# Recognition of a helix and strand edge on a DUF1330 protein

A surface that mixes long, charged side chains with small alanines and exposed backbone asks several things of a partner: it must pair the charges, cover the nonpolar patches and replace the hydrogen bonds of any water it displaces. The site in this case, on a DUF1330 domain-containing protein from Roseiarcaceae bacterium H3SJ34-1, set that problem across a helix and the neighbouring strands and loops.

Target sequence: MVAYLFMERLELWDASFRDEYRALAARTTALHGGKYISVSRNHILLEGAGVPDVLSLVEFPTLGAAQEWYRSAEYQKAVKIRNTGSRDRLLLFEASAPAYAIAAGAT

Starting minibinder, 67 residues: HLTRNERTAQELERLADEVKRSPHVTARERRQLSEVKKEVEAAGATPGEGGAKELAILNNLIMLFLS

Predicted complex (target, then binder):
Amino acid sequence: MVAYLFMERLELWDASFRDEYRALAARTTALHGGKYISVSRNHILLEGAGVPDVLSLVEFPTLGAAQEWYRSAEYQKAVKIRNTGSRDRLLLFEASAPAYAIAAGAT
Amino acid sequence: HLTRNERTAQELERLADEVKRSPHVTARERRQLSEVKKEVEAAGATPGEGGAKELAILNNLIMLFLS
Repeated sequence: MVAYLFMERLELWDASFRDEYRALAARTTALHGGKYISVSRNHILLEGAGVPDVLSLVEFPTLGAAQEWYRSAEYQKAVKIRNTGSRDRLLLFEASAPAYAIAAGAT
Repeated sequence: HLTRNERTAQELERLADEVKRSPHVTARERRQLSEVKKEVEAAGATPGEGGAKELAILNNLIMLFLS
């Protein structure tokens, strides 16, 4: 079952990490089968508080692949670089199949 | 006549060149795009179906730099 990373940049005080972090993030996600499917700066707050600077949605082939990616030494290097200039929230979740697809897809 | 992967690589390489010309992309980011573009080209020149990882890396860089 595919998994998604939802990533929000909640605070940014120094953007100088950006190009080094992006290179490591692009490579490490790809090496673990991850694909960036959306990166947004034009999102609209409909309810709640706090509008993140950037939203990212990344698709991984499995939750396990995403967890291995997050724990990898290579991505953890990128985390240290990113933390020098921003505070982010990262959430992993598995894709939910709709009930009709679950009932049909026993195989 | 090109395979689906060859068409995807050509499209991503064109987008990478467009992104490199953006005034919002740094010199370091332009170098990173150029390096991965060379990796895609080299993988395409190697016998077999190498290049899927390089294409995924290029896609991820383009997505990040377009935003």

Nothing was measured in the laboratory; every structure and outcome was a computed prediction. The binder laid its third helix across the target's A26 and Y36, while its second helix met the target's D19, R22 and R27. Each variant carried substitutions in the binder and was compared with the baseline, the best design up to that point.

## K53P+I57L

In the binder's third helix, K53 rested against the target's L31, and I57 against its R27 and A30. The K53P+I57L variant's predicted affinity was maintained, and the baseline stayed. P53 only grazed A30, while L57 lay on A26 and R27. Leucine preserved a nonpolar contact, and proline was probably tolerable so near the start of a helix.

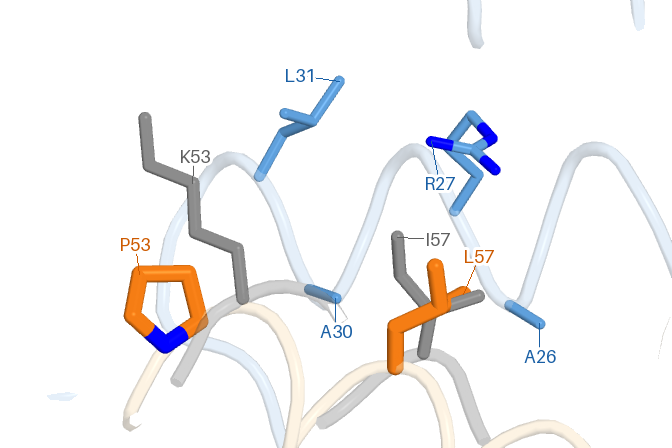
K53P+I57L beside the target's A26, R27, A30 and L31, with old side chains in gray, new ones in orange and target residues in blue. Dashes in these pictures mark polar contacts in a single prediction; a bond that most other predictions lack is treated as absent in the text.

## E18R

The binder's E18, in the first helix, had no lasting contact with the target. With E18R, modelled binding was level with the baseline, and the substitution was not kept. Arginine found no partner either, which likely explained why reversing the charge mattered so little.

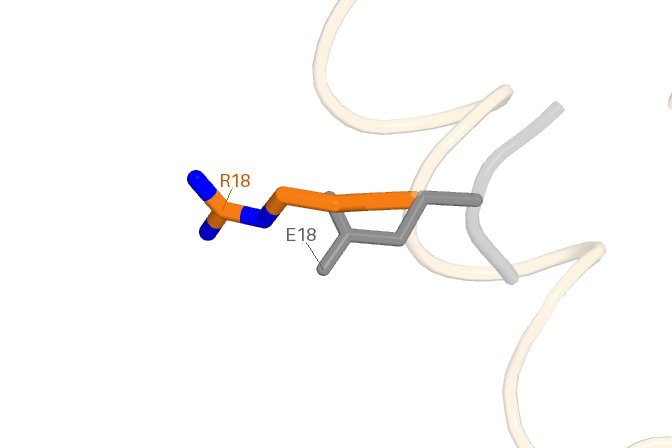
E18R, with no target residue near enough to be drawn.

## V36S

V36, in the binder's second helix, only brushed the target's R27. Taken alone, V36S was predicted to bind far more tightly, and this variant became the baseline. S36 made no persistent contact, but the interface shifted around it: the binder's H24 now met the target's R41, Q32 met D19, and N59 met K35, while several other contacts, including the hydrogen bond from binder T26 to target D19, lapsed. The smaller, polar side chain may have let the helices settle differently, an indirect effect at most.

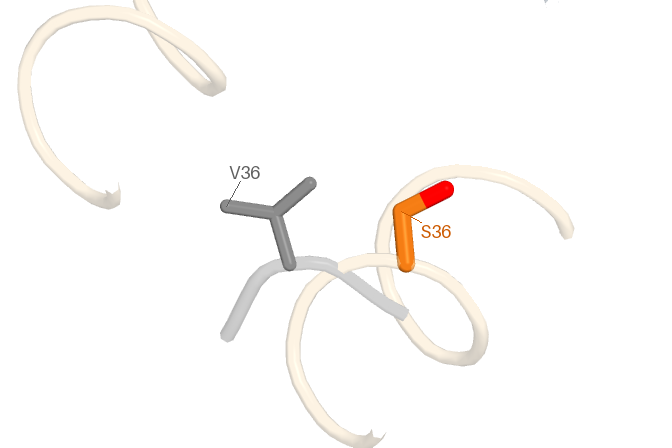
V36S, with the old binder overlaid on the new pose and no target residue near enough to be drawn.

## V25A+N59H

The binder's loop residue V25 had no regular partner, whereas N59, in the third helix, lay against the target's K35 and hydrogen-bonded to the backbone of Y36. When V25A+N59H was applied, predicted binding went down, and the pair was dropped. A25 remained out of contact and H59 kept both interactions, but the salt bridge from binder E29 to target R18 disappeared, as did the H24 and Q32 contacts. This variant alone could not assign the loss to either substitution.

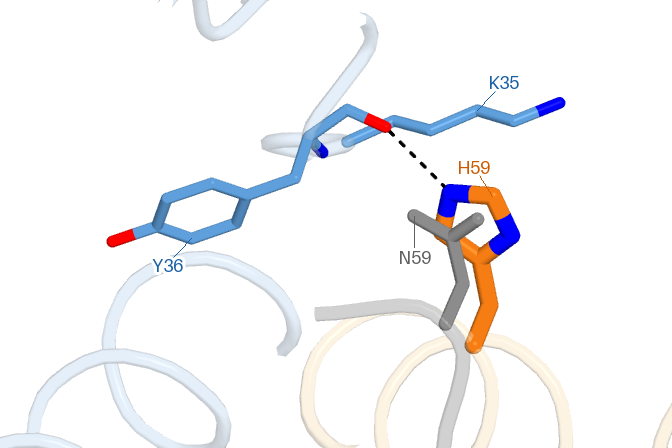
N59H beside the target's K35 and Y36.

## Q32N+F65A

Q32, in the binder's second helix, touched the target's D19, and F65, near the end of the third, lay against R22. Under Q32N+F65A, the modelled interface became much weaker. Both shortened side chains barely reached the target, and the binder's salt bridges from R28 to D19 and E29 to R18 were lost. Reduced coverage of the target helix was a plausible cause, and neither substitution was retained.

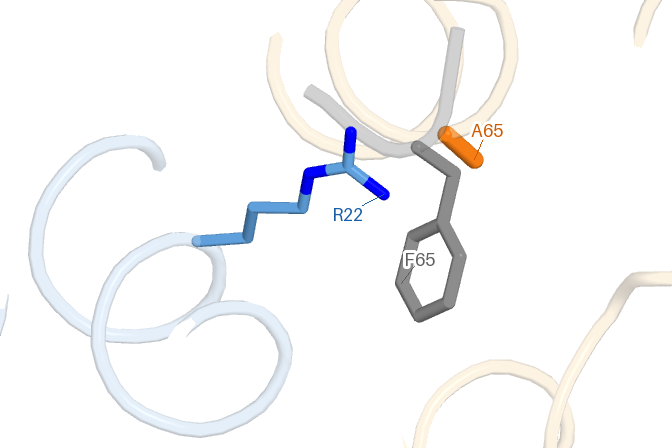
F65A beside the target's R22.

## F65A

Here the binder's F65, the ring against the target's R22, was replaced by itself. The F65A variant's predicted affinity decreased, and it was set aside. Alanine scarcely touched R22, suggesting that the broad aromatic face had been useful against the arginine. The loss was smaller than with Q32N+F65A, so Q32N had probably added a cost in that pair.

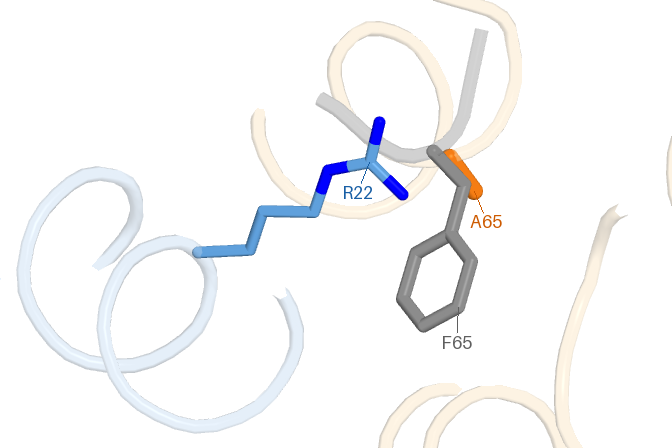
The single substitution F65A beside the target's R22.

## N59H

The binder's N59, which met the target's K35 and the Y36 backbone, was also changed singly. With N59H, computed binding fell below the baseline, so asparagine stayed. Histidine again preserved the local contacts, while the binder's H24, R28 and Q32 lost theirs. The bulkier ring may have nudged the pose, though its own contacts did not explain the decline. N59H could thus account for the earlier loss without V25A.

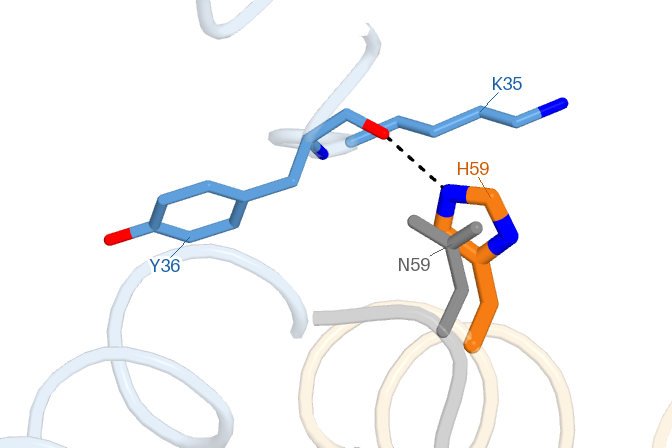
The single substitution N59H beside the target's K35 and Y36.

## F65P

F65P exchanged the binder's ring on target R22 for proline. Taken alone, this variant was predicted to bind far less tightly and was discarded. No reliable bound arrangement emerged. Proline lacks both an aromatic face and the backbone NH that a helix needs, so it probably added distortion to the loss seen with alanine.

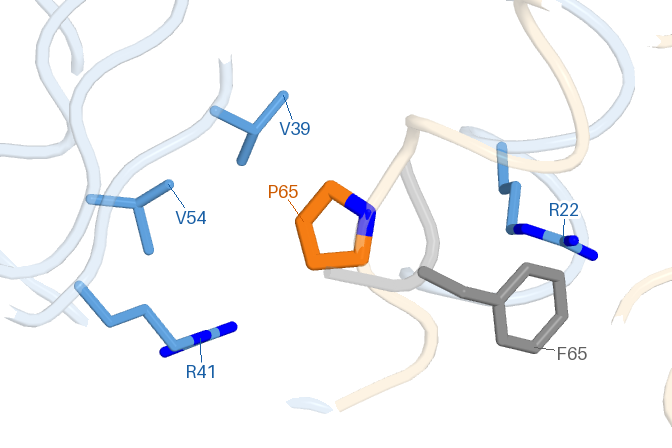
F65P with the target's R22, V39, R41 and V54.

## E29L

E29, in the binder's second helix, formed salt bridges with the target's R18 and R22. When E29L was applied, predicted binding dropped sharply, and glutamate was retained. Leucine made no stable contact, and the neighbouring bridge from binder R28 to target D19 also went. A hydrocarbon side chain presumably had little to offer two positive charges.

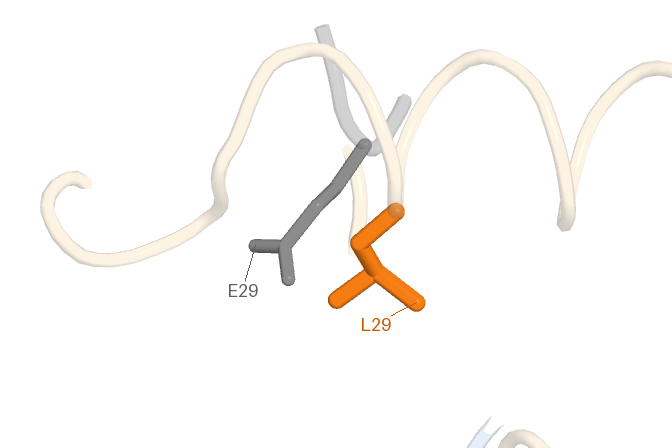
E29L, with the old binder overlaid on the new pose and no target residue near enough to be drawn.

## F65L+S67Y

The binder's F65 covered target R22, while its terminal S67 touched V39 and hydrogen-bonded through backbone to R18 and R41. Under F65L+S67Y, the computed interface became much weaker, and the pair was rejected. Yet L65 still met R22, and Y67 reached widely over the target's M7, R9, V39 and V54 to S56, adding a hydrogen bond to D88. The binder's N59 and M63 lost their hold on K35 and I37, so accommodating tyrosine may have displaced the helix, although the substitutions were not separated.

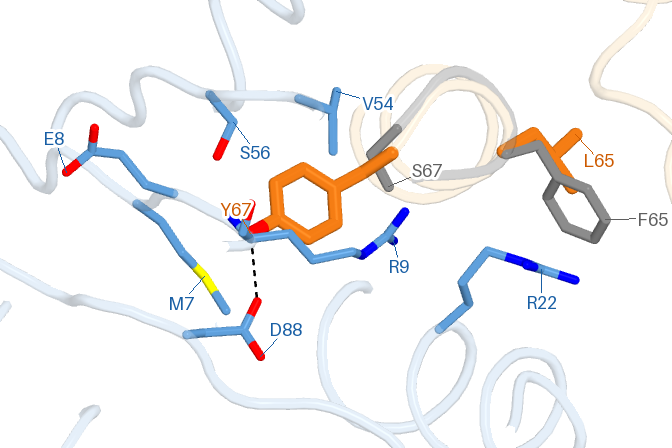
F65L+S67Y among the target's M7, E8, R9, R22, V54, S56 and D88.

## E29I

E29I placed a branched side chain where the binder's glutamate had bridged the target's R18 and R22. The variant's predicted affinity decreased greatly, leaving the baseline unchanged. The complex could not be modelled with confidence. As with leucine, loss of the negative charge was the simplest explanation.

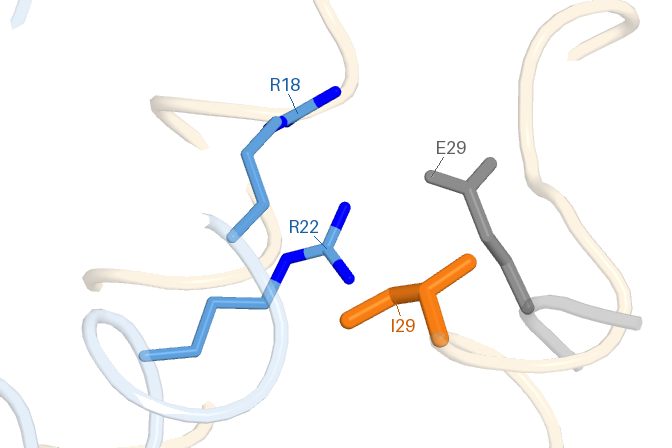
E29I overlaid on the earlier design's pose, beside the target's R18 and R22.

## N60E

N60, in the binder's third helix, nestled against the target's A26 and Y36 and hydrogen-bonded to the backbone of A26, G34 and Y36. With N60E, modelled binding fell far below the baseline, and the variant was dropped. It had no dependable pose. An asparagine amide both donates and accepts hydrogen bonds, whereas the longer, charged glutamate only accepts them and probably sat poorly near backbone carbonyls.

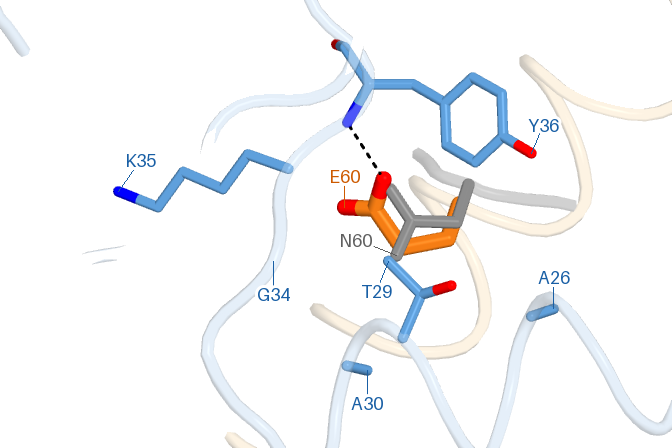
N60E with the target's A26, T29, A30, G34, K35 and Y36.

## E11D+L64Q

E11, in the binder's first helix, formed a salt bridge with the target's K35, and L64, in the third, sat among R22, A25, A26 and Y36. Taken together, E11D+L64Q was predicted to bind far less tightly and was not carried forward. The shorter D11 lost its bridge. Q64 gained hydrogen bonds to R22 and Y36 but no longer covered the two alanines. Either the lost ion pair or polarity in a largely nonpolar hollow could have been responsible.

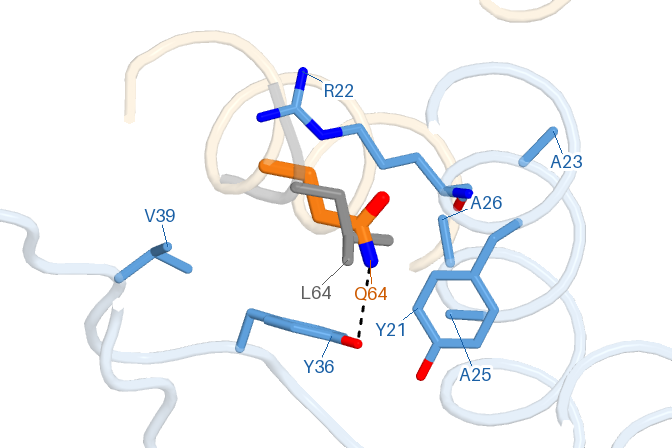
L64Q among the target's Y21, R22, A23, A25, A26, Y36 and V39.

## N60L

N60L replaced the binder's amide at the target's A26, G34 and Y36 backbone with a hydrocarbon of similar size. When it was applied, predicted binding went down steeply, and the baseline stood. No convincing complex was obtained. Leucine would have covered those backbone groups without satisfying them, suggesting that shape alone was insufficient.

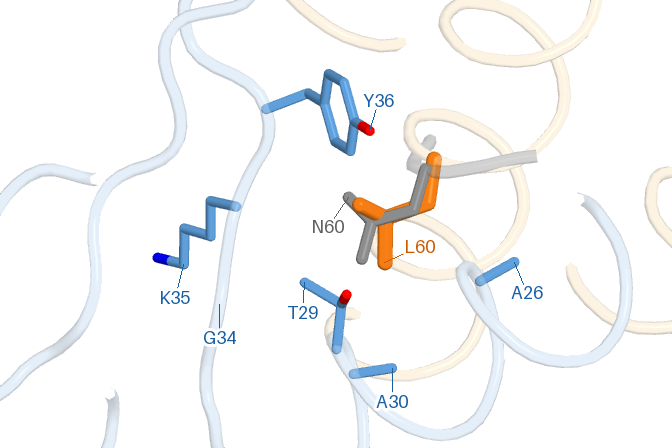
N60L with the target's A26, T29, A30, G34, K35 and Y36.

## N60S

N60S put a small hydroxyl-bearing side chain in place of the same backbone-binding amide. Under this substitution, the modelled interface became much weaker, so asparagine remained. S60 still touched the target's A26 and Y36 but made none of the hydrogen bonds. Together with glutamate and leucine, serine implied that the site needed both the reach and the bonding pattern of asparagine.

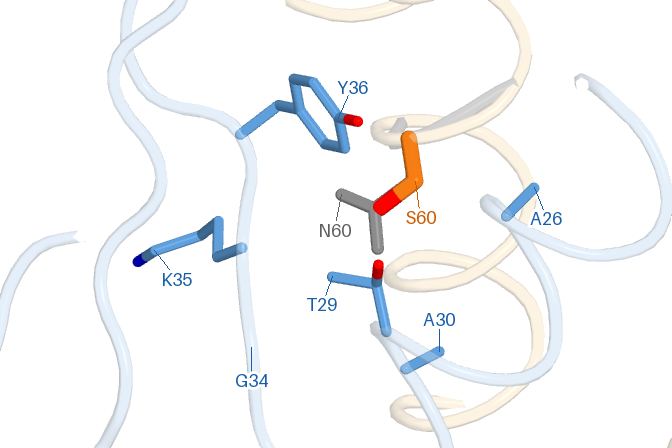
N60S with the target's A26, T29, A30, G34, K35 and Y36.

## H24Y+G50E

The binder's loop residue H24 leaned on the target's R41, while G50, in the third helix, had no consistent contact. The H24Y+G50E variant's predicted affinity increased greatly, and it became the baseline. Y24 kept the R41 contact and added a hydrogen bond to the target's N42, and the binder's L66 gained a contact with V39. E50 stayed clear of the target. Tyrosine's longer reach offered one explanation and a steadier helix without glycine another, but neither substitution was tested alone.

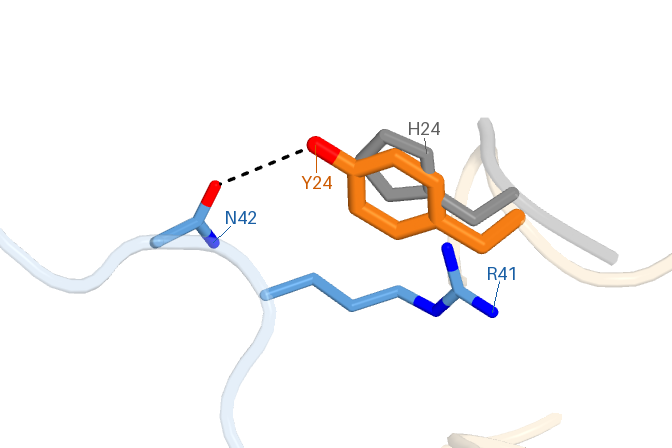
H24Y beside the target's R41 and N42.

## M63S+S67A

M63, in the binder's third helix, spanned the target's Y36, S38 and V39, and S67 made backbone hydrogen bonds with R9, R18 and R41. With M63S+S67A, computed binding fell far below the new baseline, and both were discarded. S63 barely reached the strand. A67 touched V39 but kept only the bond to R41. Lost strand coverage and a looser terminus may each have contributed.

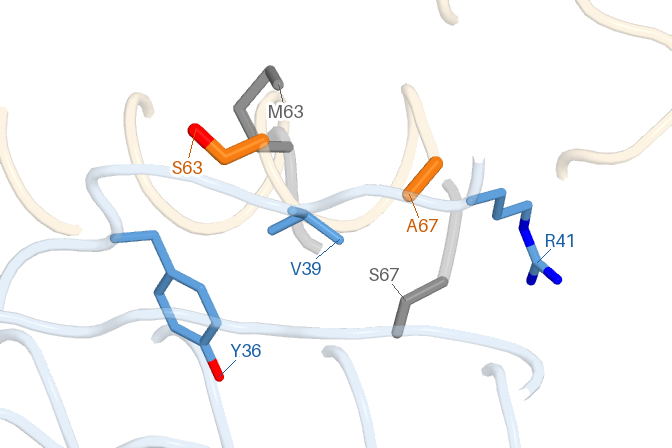
M63S+S67A with the target's Y36, V39 and R41, the old binder overlaid on the new pose.

## Q32S+F65L

In this baseline, the binder's Q32 only skimmed the target's D19 and R22, while F65 still lay on R22. Taken as a pair, Q32S+F65L was predicted to bind far less tightly and was not adopted. S32 lost contact and L65 stayed on R22, but the bridge from binder E29 to target R18 broke. Both variants containing F65L fared poorly, consistent with a preference for an aromatic ring, although each carried a second substitution.

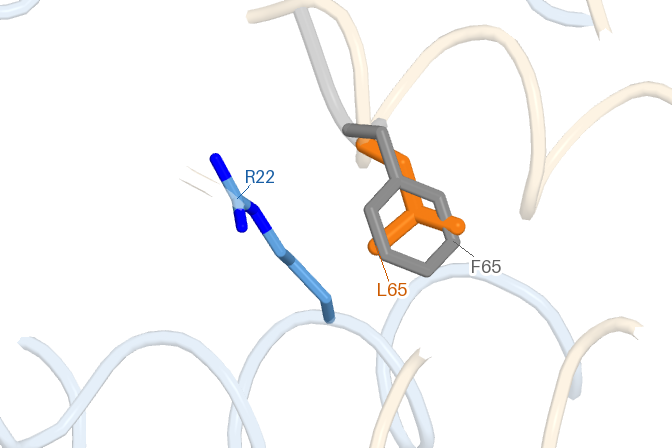
F65L beside the target's R22.

## The resulting design

The best design combined V36S with H24Y+G50E. It was predicted to bind far better than the starting binder, with a confidently modelled interface.

Final sequence: HLTRNERTAQELERLADEVKRSPYVTARERRQLSESKKEVEAAGATPGEEGAKELAILNNLIMLFLS

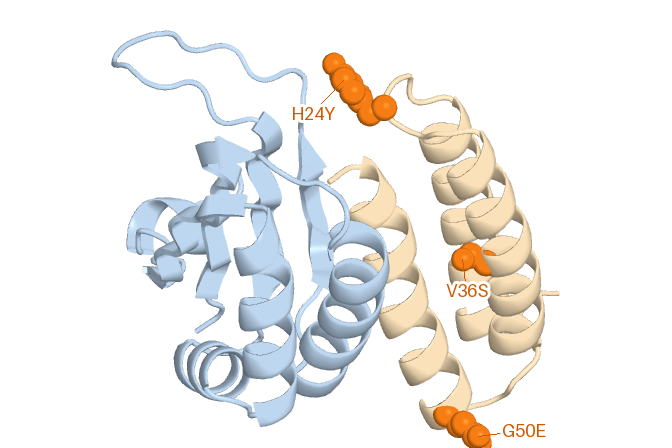
The final complex, with the target in pale blue, the binder in pale orange and the side chains changed from the start as orange spheres.

## What the target asked of a binder

The predictions favored two polar anchors above all: asparagine at binder position 60, bonded to the target's backbone at A26, G34 and Y36, and glutamate at 29, paired with R18 and R22. They also favored phenylalanine at 65 against R22, and asparagine over histidine at 59 along the strand edge.

Evidence from paired substitutions was less direct. It supported leucine at binder position 64 over the target's alanines, methionine at 63 across the strand, serine at the terminus, and tyrosine at 24 beside R41 and N42, together with glutamate at 50. Serine was favored over valine at 36 despite making no lasting contact, while positions 18, 53 and 57 tolerated the changes tried.

The changes to avoid were hydrocarbons at either polar anchor, a longer acid or shorter hydroxyl at 60, and alanine or proline at 65. Added contacts were no guarantee of better predicted binding, as the variant with a terminal tyrosine showed.